Editing a minibinder against a SARP family transcriptional activator

The target is a DNA-binding SARP family transcriptional activator from Actinomycetes, or possibly one domain of it.

Target sequence: MESGDRPAMRVVLLGGFRLLAGDEQVTVSGGSERLLSFVALSGQAVPRTLMAGRLWPDRPERRAYASLRSALARLEDAGRRALDIAAGEVRLSQDARVDVEEARALARRVLDPGLATPARDLSADSVETLSVDLLPGWYDDWAVQEAEEWHQLRLHALEALADDFVAAGRFADAVAAAGVAVRAEPLRESSHAALIRAHLAEGNQAEALRDYERYEQLLEAEMGLRPTALVSDLVAGLRAVAQP

Starting minibinder: DEELEFLQAALFFEFMYREYRRLLREGRGGDADLDRLYEEARARFQDELPPAQFDRFMDRVRRLLADRDTRFARELYRRRRSLLDNYEEAARR

The predicted pose of the binder on its target:
Amino acid sequence: MESGDRPAMRVVLLGGFRLLAGDEQVTVSGGSERLLSFVALSGQAVPRTLMAGRLWPDRPERRAYASLRSALARLEDAGRRALDIAAGEVRLSQDARVDVEEARALARRVLDPGLATPARDLSADSVETLSVDLLPGWYDDWAVQEAEEWHQLRLHALEALADDFVAAGRFADAVAAAGVAVRAEPLRESSHAALIRAHLAEGNQAEALRDYERYEQLLEAEMGLRPTALVSDLVAGLRAVAQP
Amino acid sequence: DEELEFLQAALFFEFMYREYRRLLREGRGGDADLDRLYEEARARFQDELPPAQFDRFMDRVRRLLADRDTRFARELYRRRRSLLDNYEEAARR
Repeated sequence: MESGDRPAMRVVLLGGFRLLAGDEQVTVSGGSERLLSFVALSGQAVPRTLMAGRLWPDRPERRAYASLRSALARLEDAGRRALDIAAGEVRLSQDARVDVEEARALARRVLDPGLATPARDLSADSVETLSVDLLPGWYDDWAVQEAEEWHQLRLHALEALADDFVAAGRFADAVAAAGVAVRAEPLRESSHAALIRAHLAEGNQAEALRDYERYEQLLEAEMGLRPTALVSDLVAGLRAVAQP
Repeated sequence: DEELEFLQAALFFEFMYREYRRLLREGRGGDADLDRLYEEARARFQDELPPAQFDRFMDRVRRLLADRDTRFARELYRRRRSLLDNYEEAARR
């Protein structure tokens, strides 16, 4: 590695933890992954006492703080470069970037009611970004909370993006976007509505009805519930013909 | 009417999620603790839900808890969230 310019650090949290120095993935311990992920998700400077309490919630405050001191002392060089560690607080280095912050910004632009979705955001790359879970398999309360907030945000964004694709006449992209949302949350009715609308806009009545019936069957099997008018109205004429 | 059924389902899964998380915070979650949780759910909801629907919800929770996988908390939360969102969206109409 050249010592003249330090590589930019990226904390990757979508799809699982990775740390990049420039283009190179660098390995850190599981303890360092947790610490880096917590700071990266915070988006601001975090007081050490708050950080310690969140990372070691089952320990008394004094022991949690000692655990944090030990974890900071054991940080690998790459981890240290991603952080700005001060006496009372820890923050992400100014030179580090977090993929989920870029993904959140994309979602918020798509969902902004005052703006048409920018042309660059109306793309397969946007669908791909919105397709990925935050820290899948992680079980810390703070990580689960952040993952669920991202999950809800990206589902709303995928549904809106699917409708944007329909309005642009890009029906294959609309089906792909809504399809991601349906697969991510098969019981979420508004995602099915977006997929059905995309199929209907394309003139593909068979696929719209097939998705409705799949949702109906899944909902009955899992919950003993029936679809609401949100989706049943979309296919009402098609169902009437199919049932002589 | 379908809207209200989604709300009822969401309330059931919210209860299960909340109470199971309480058990885990207390360092509990063994078979005896889960049996008590199931009986509490029965006491809370059996008269408020159709019997077949209650049994279906309980069976789903039992399957989610069978592996004692911490991923189950995320799945249970997402199930509750989807059901609540379905209710809220339908009620807006």

All structures and effects on binding described here are computed, and none has been tested by experiment.

1. R81K edits the binder's helix 4, where Arg81 rests against the target's Gln152. The change is predicted to leave affinity about the same, so the starting sequence remains the working design. Lysine also reaches Gln152, and a similarly long, positive side chain probably does the same job.

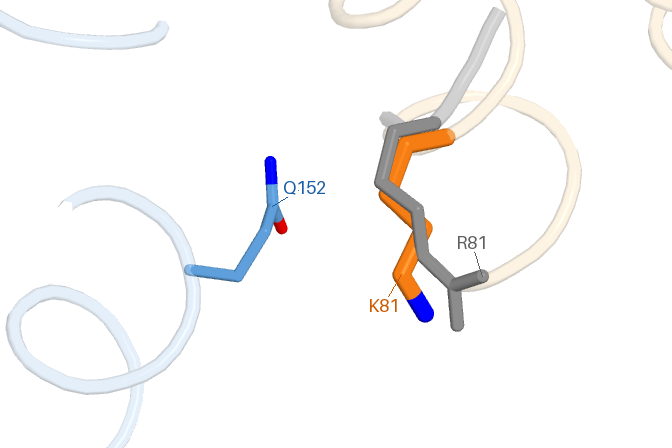
R81K beside the target's Gln152, with the old side chain gray, the new one orange and target residues blue. Here and below, any dashes link polar atoms that lie close in one sampled model; a bond that most other predictions lack is treated as absent in the text.

2. Q53Y replaces a helix 3 glutamine that grazes the target's Met223, Gly224 and Leu225. Carrying it, the binder is predicted to bind worse than the working design, and the edit is dropped. The complex cannot be modeled reliably, but a rigid ring may fit poorly against this target loop.

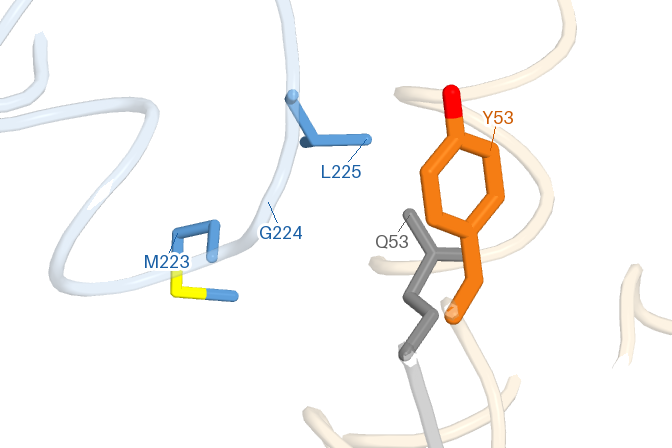
Q53Y with the target's Met223, Gly224 and Leu225.

3. E5I alters helix 1, where Glu5 lies against the target's Leu225. The computed result is much weaker binding, and the variant is discarded. No dependable binding pose emerges. Although Leu225 is nonpolar, a hydrophobic replacement may be a poor trade for a soluble, helix-favoring glutamate near the start of the chain.

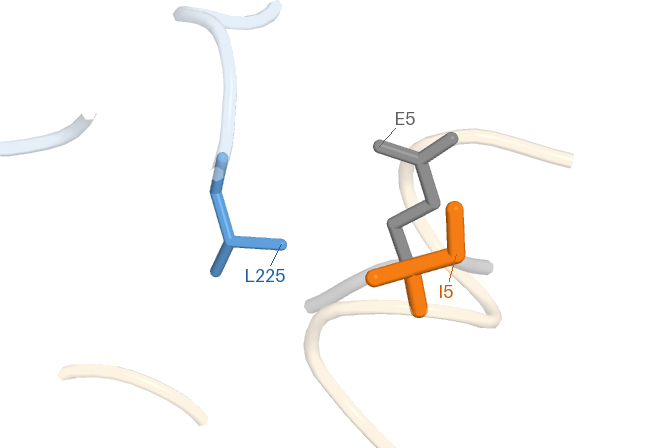
Q-to-ring packing aside, this view shows E5I with the target's Leu225.

4. R74D reverses the charge of a helix 4 arginine that hydrogen-bonds to the backbone of the target's Leu135. Predicted affinity hardly moves, and the edit is not kept. Aspartate loses the bond and only brushes the target's Val144, suggesting that the bond contributes little.

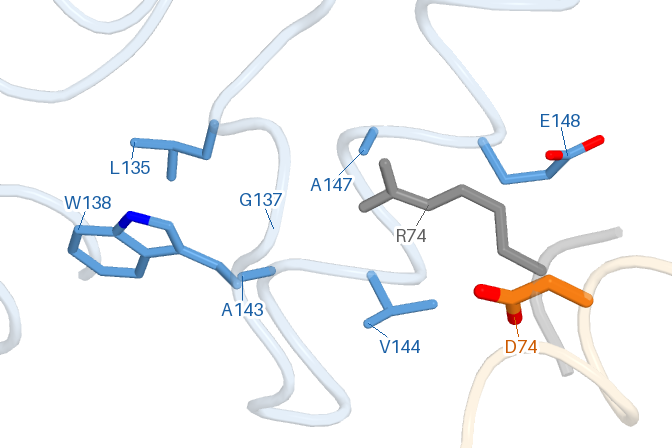
R74D among target residues including Leu135, Val144 and Glu148.

5. F6Q removes a helix 1 ring that nestles against the target's Leu219, Leu225 and Thr228. This variant is expected to bind worse than the working design, so Phe6 stays. Its placement on the target is uncertain; a polar amide is probably a poor cover for this largely nonpolar patch.

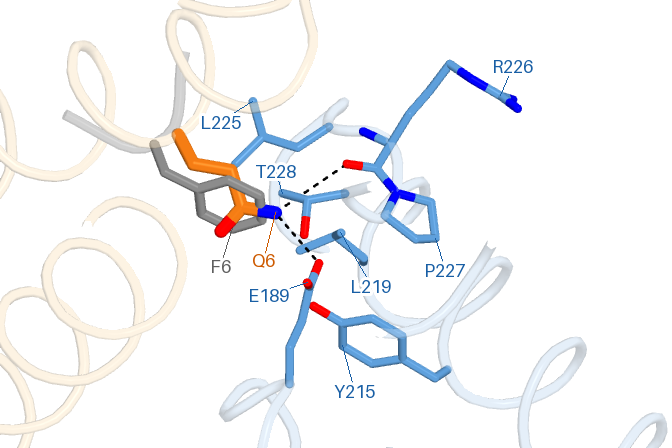
F6Q near the target's Leu219, Leu225 and Thr228.

6. R71L edits the binder loop before helix 4, where Arg71 just skims the target's Gly137. Computed binding is essentially unaltered, and the working design stands. Leucine finds no lasting partner on the target, and the arginine apparently had little to lose.

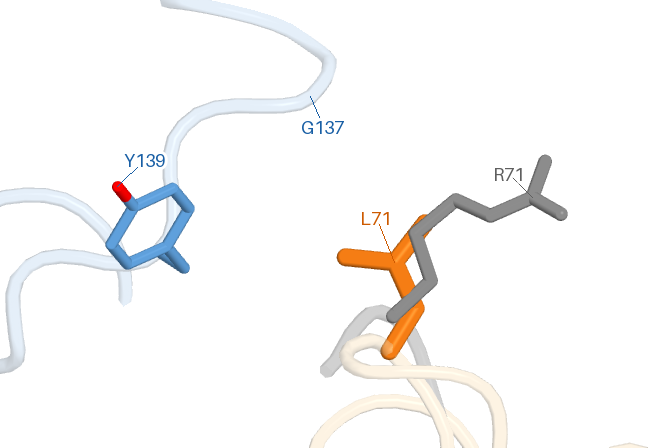
R71L beside the target's Gly137 and Tyr139.

7. F6N puts asparagine in place of the ring that covers the target's Leu219, Leu225 and Thr228. The change sharply lowers predicted affinity and is rejected. There is no trustworthy model of the complex. Asparagine is polar like glutamine, but shorter and less suited to a helix, which may explain the larger loss.

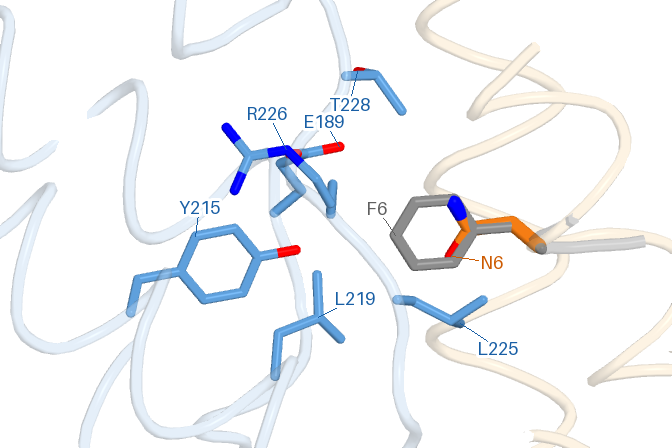
F6N with target residues including Leu219, Leu225 and Thr228.

8. F6L+R71K+R81Q+D85L combines edits across the binder. Phe6 covers the target's Leu219 patch, Arg71 skims its Gly137, Arg81 meets its Gln152, and Asp85 in helix 4 forms a salt bridge with its Arg188. The variant is predicted to bind worse than the working design and is set aside. Its pose is unresolved. Losing the ring or the salt bridge could matter, but no single edit can be blamed.

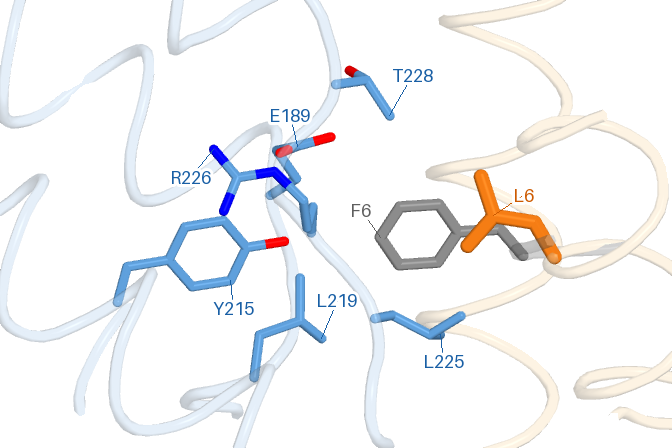
The F6L edit with the target's Leu219, Leu225 and Thr228.

9. F57E+R78N+R81Q+E89D edits helices 3 and 4. Phe57 presses on the target's Met223, and Arg78 forms salt bridges with its Asp133 and Glu148. Arg81 and Glu89 touch the target's Gln152 and Leu230, respectively. The calculation gives far weaker binding, and none of the edits is kept. No reliable pose is found. Nonpolar packing and charge pairing are plausibly both disrupted, though their effects cannot be separated.

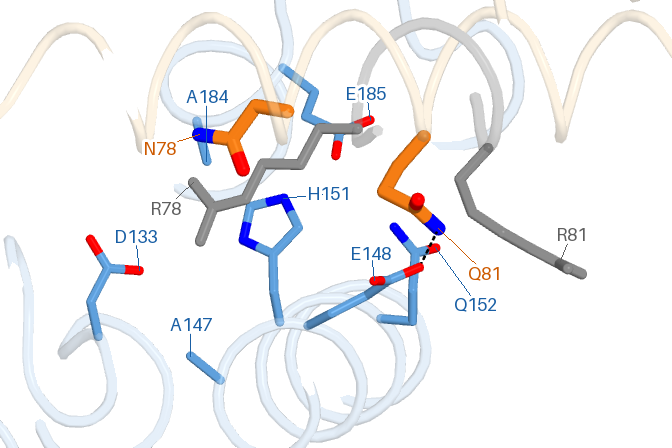
R78N+R81Q near the target's Asp133, Glu148, His151 and Gln152.

10. F57D alone replaces the helix 3 ring lying on the target's Met223. Predicted affinity falls steeply, so Phe57 stays. The binder's position is again uncertain. A carboxylate next to methionine would shed water without gaining a charged partner, and the same cost could apply to the glutamate in variant 9.

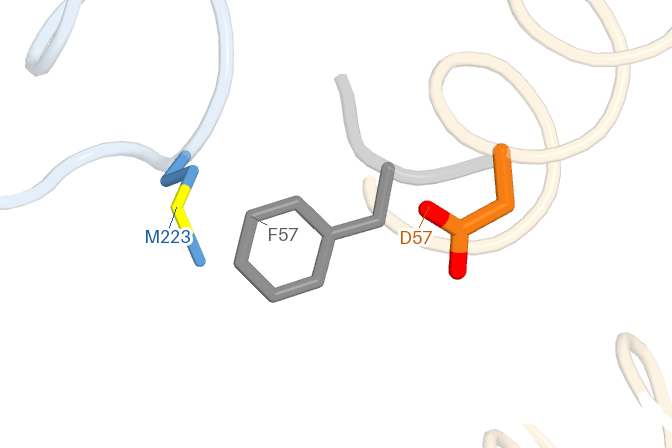
F57D beside the target's Met223.

11. R60Y replaces a helix 3 arginine that forms a salt bridge with the target's Glu222. Carrying it, the binder is predicted to bind better, and this variant becomes the working design. Tyrosine lies against the target's Glu222 and Met223. The binder's Arg63 now pairs with Glu222, while its Arg79 switches from Glu222 to the target's Glu185. The gain may come from covering more of Met223 while a neighbor supplies the charge.

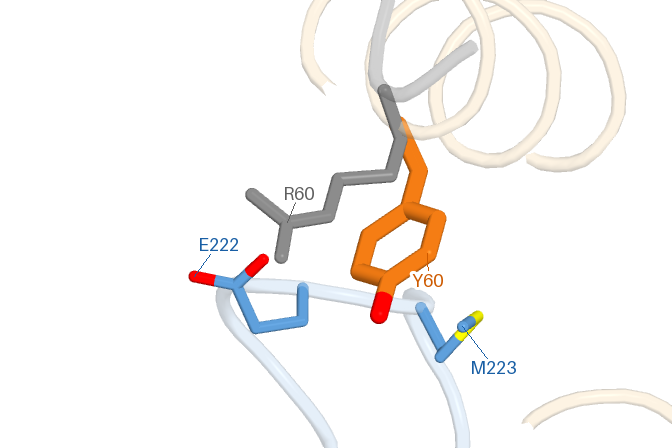
R60Y with the target's Glu222 and Met223.

12. E5L returns to helix 1, where Glu5 now only grazes the target's Leu225. Computed binding is weaker, and the edit is dropped. Leucine does settle against Leu225, so its contacts do not explain the loss. Together with E5I, the result suggests that this position benefits from being polar or negative.

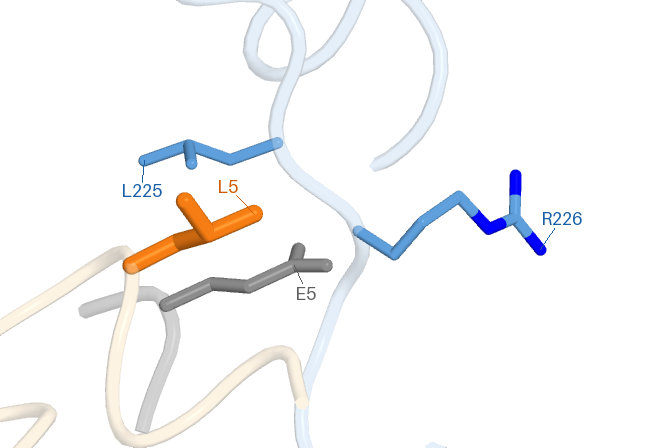
E5L beside the target's Leu225 and Arg226.

13. N86K replaces a helix 4 asparagine that hydrogen-bonds to the backbone of the target's Leu187 and Glu189. The change decreases predicted affinity and is not adopted. Lysine keeps the Leu187 bond, loses the Glu189 bond and extends to the target's Leu219 and Thr228, while the binder's Phe6 loses touch with Leu219. A compact amide probably fits this backbone better, without intruding on the ring's patch.

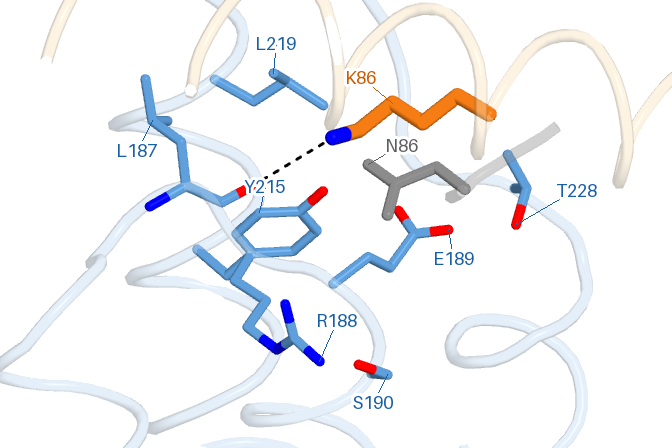
N86K among the target's Leu187, Glu189, Leu219 and Thr228.

14. R56Y edits helix 3, where Arg56 makes both a salt bridge and a backbone hydrogen bond with the target's Glu220 and lies along its Met223 and Gly224. The variant is expected to bind far worse than the working design and is discarded. Tyrosine touches the target's Ala221, Met223 and Gly224 but no longer engages Glu220. Packing alone apparently cannot replace that polar anchor.

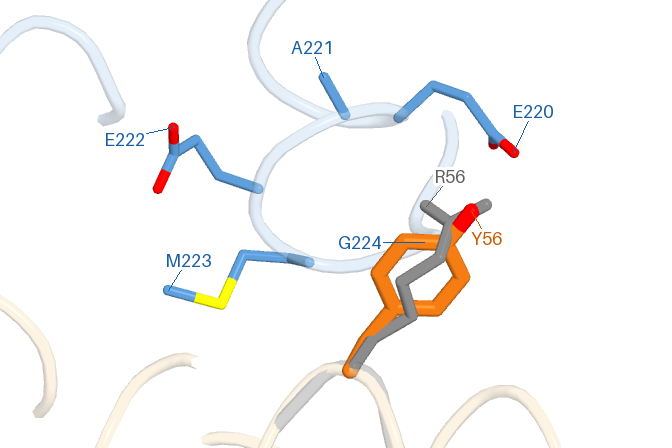
R56Y along the target's Glu220 to Gly224.

15. R78K swaps a helix 4 arginine that currently pairs with the target's Glu148 and rests on its His151 and Glu185. Computed binding is about the same, so Arg78 stays. Lysine keeps the His151 and Glu185 contacts and pairs with the target's Asp133 instead. This acidic patch seems to accept either long, positive side chain.

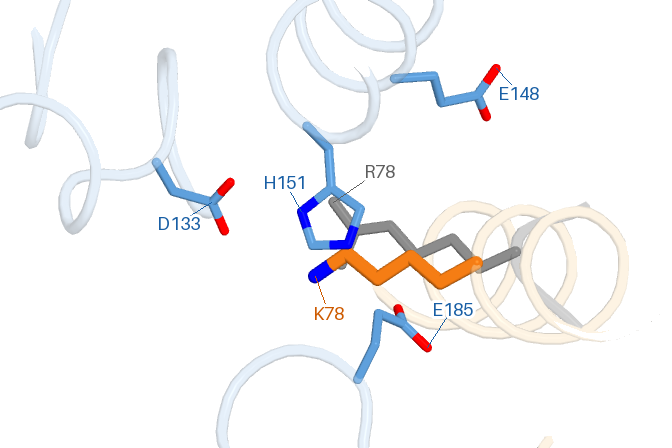
R78K among the target's Asp133, Glu148, His151 and Glu185.

16. Y60N replaces the helix 3 tyrosine lying against the target's Glu222 and Met223. The change increases predicted affinity, giving a new working design. Asparagine hydrogen-bonds to Glu222 and still touches Met223, so a large ring is evidently unnecessary. Both replacements for the original arginine reach Met223, and the added hydrogen bond may give asparagine its edge.

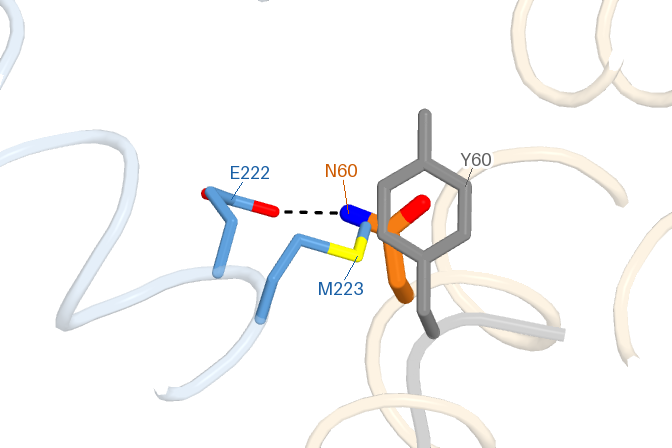
Y60N with the target's Glu222 and Met223.

17. T70Q+R71P+R80A+R93Q edits the loop before helix 4, the helix itself and the binder's tail. Thr70, Arg71 and Arg80 have no persistent target contacts, while Arg93 touches the target's Leu230 and forms a salt bridge with its Asp233. The variant is predicted to bind better than the working design and replaces it. Pro71 sits against the target's Tyr139, which Gln70 lightly brushes; Ala80 and Gln93 have no steady target partners. Proline may stiffen the loop as well as pack on the ring, but the gain belongs to the edits as a group.

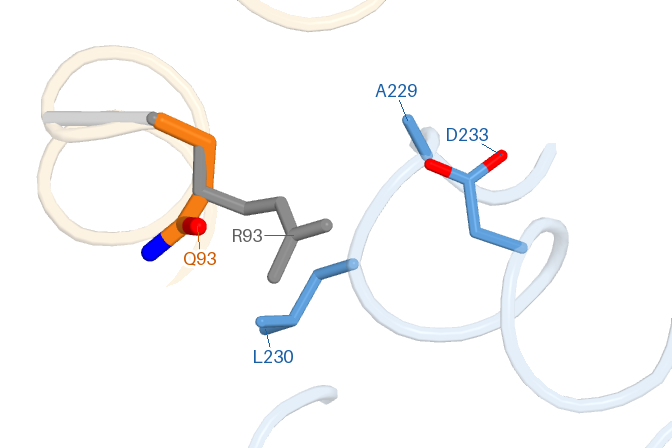
The R93Q edit near the target's Ala229, Leu230 and Asp233.

Variant 17 is the best design overall. It carries R60N+T70Q+R71P+R80A+R93Q relative to the start, has a confidently modeled interface and is predicted to bind far better than the starting minibinder.

Final sequence: DEELEFLQAALFFEFMYREYRRLLREGRGGDADLDRLYEEARARFQDELPPAQFDRFMDNVRRLLADRDQPFARELYRRARSLLDNYEEAARQ

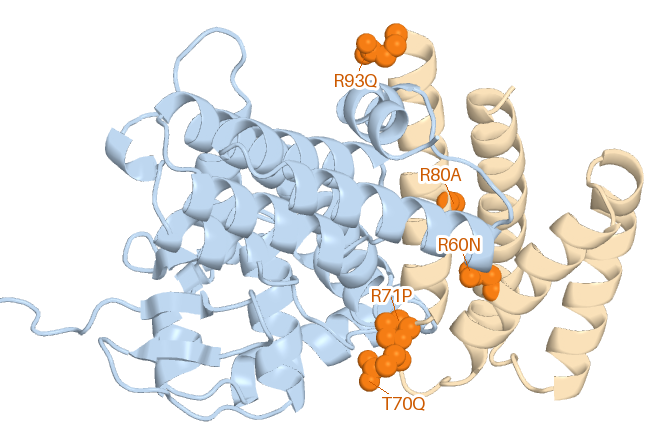
The final complex, with the target pale blue, the binder pale orange and side chains that differ from the start as orange spheres.

The predictions favor aromatic cover for the target's nonpolar surface, with binder Phe6 on Leu219, Leu225 and Thr228, and binder Phe57 on Met223. They also favor well-placed polar partners: binder Arg56 for the target's Glu220, and binder Asn86 for the backbone of its Leu187 and Glu189. At binder position 60, asparagine does best of the residues tried, reaching the target's Glu222 and Met223 while binder Arg63 supplies the salt bridge.

Along the binder's helix 4, arginine and lysine serve about equally at 78, facing the target's acidic patch, and at 81, while position 74 tolerates even a charge reversal. Binder Pro71 against the target's Tyr139 is favored only as part of its combination.

The models argue against polar replacements for the binder's Phe6 or Phe57, leucine or isoleucine at 5, tyrosine at 53 or 56, and lysine at 86. Added hydrophobic contact is not favored for its own sake, least of all when it costs a polar anchor.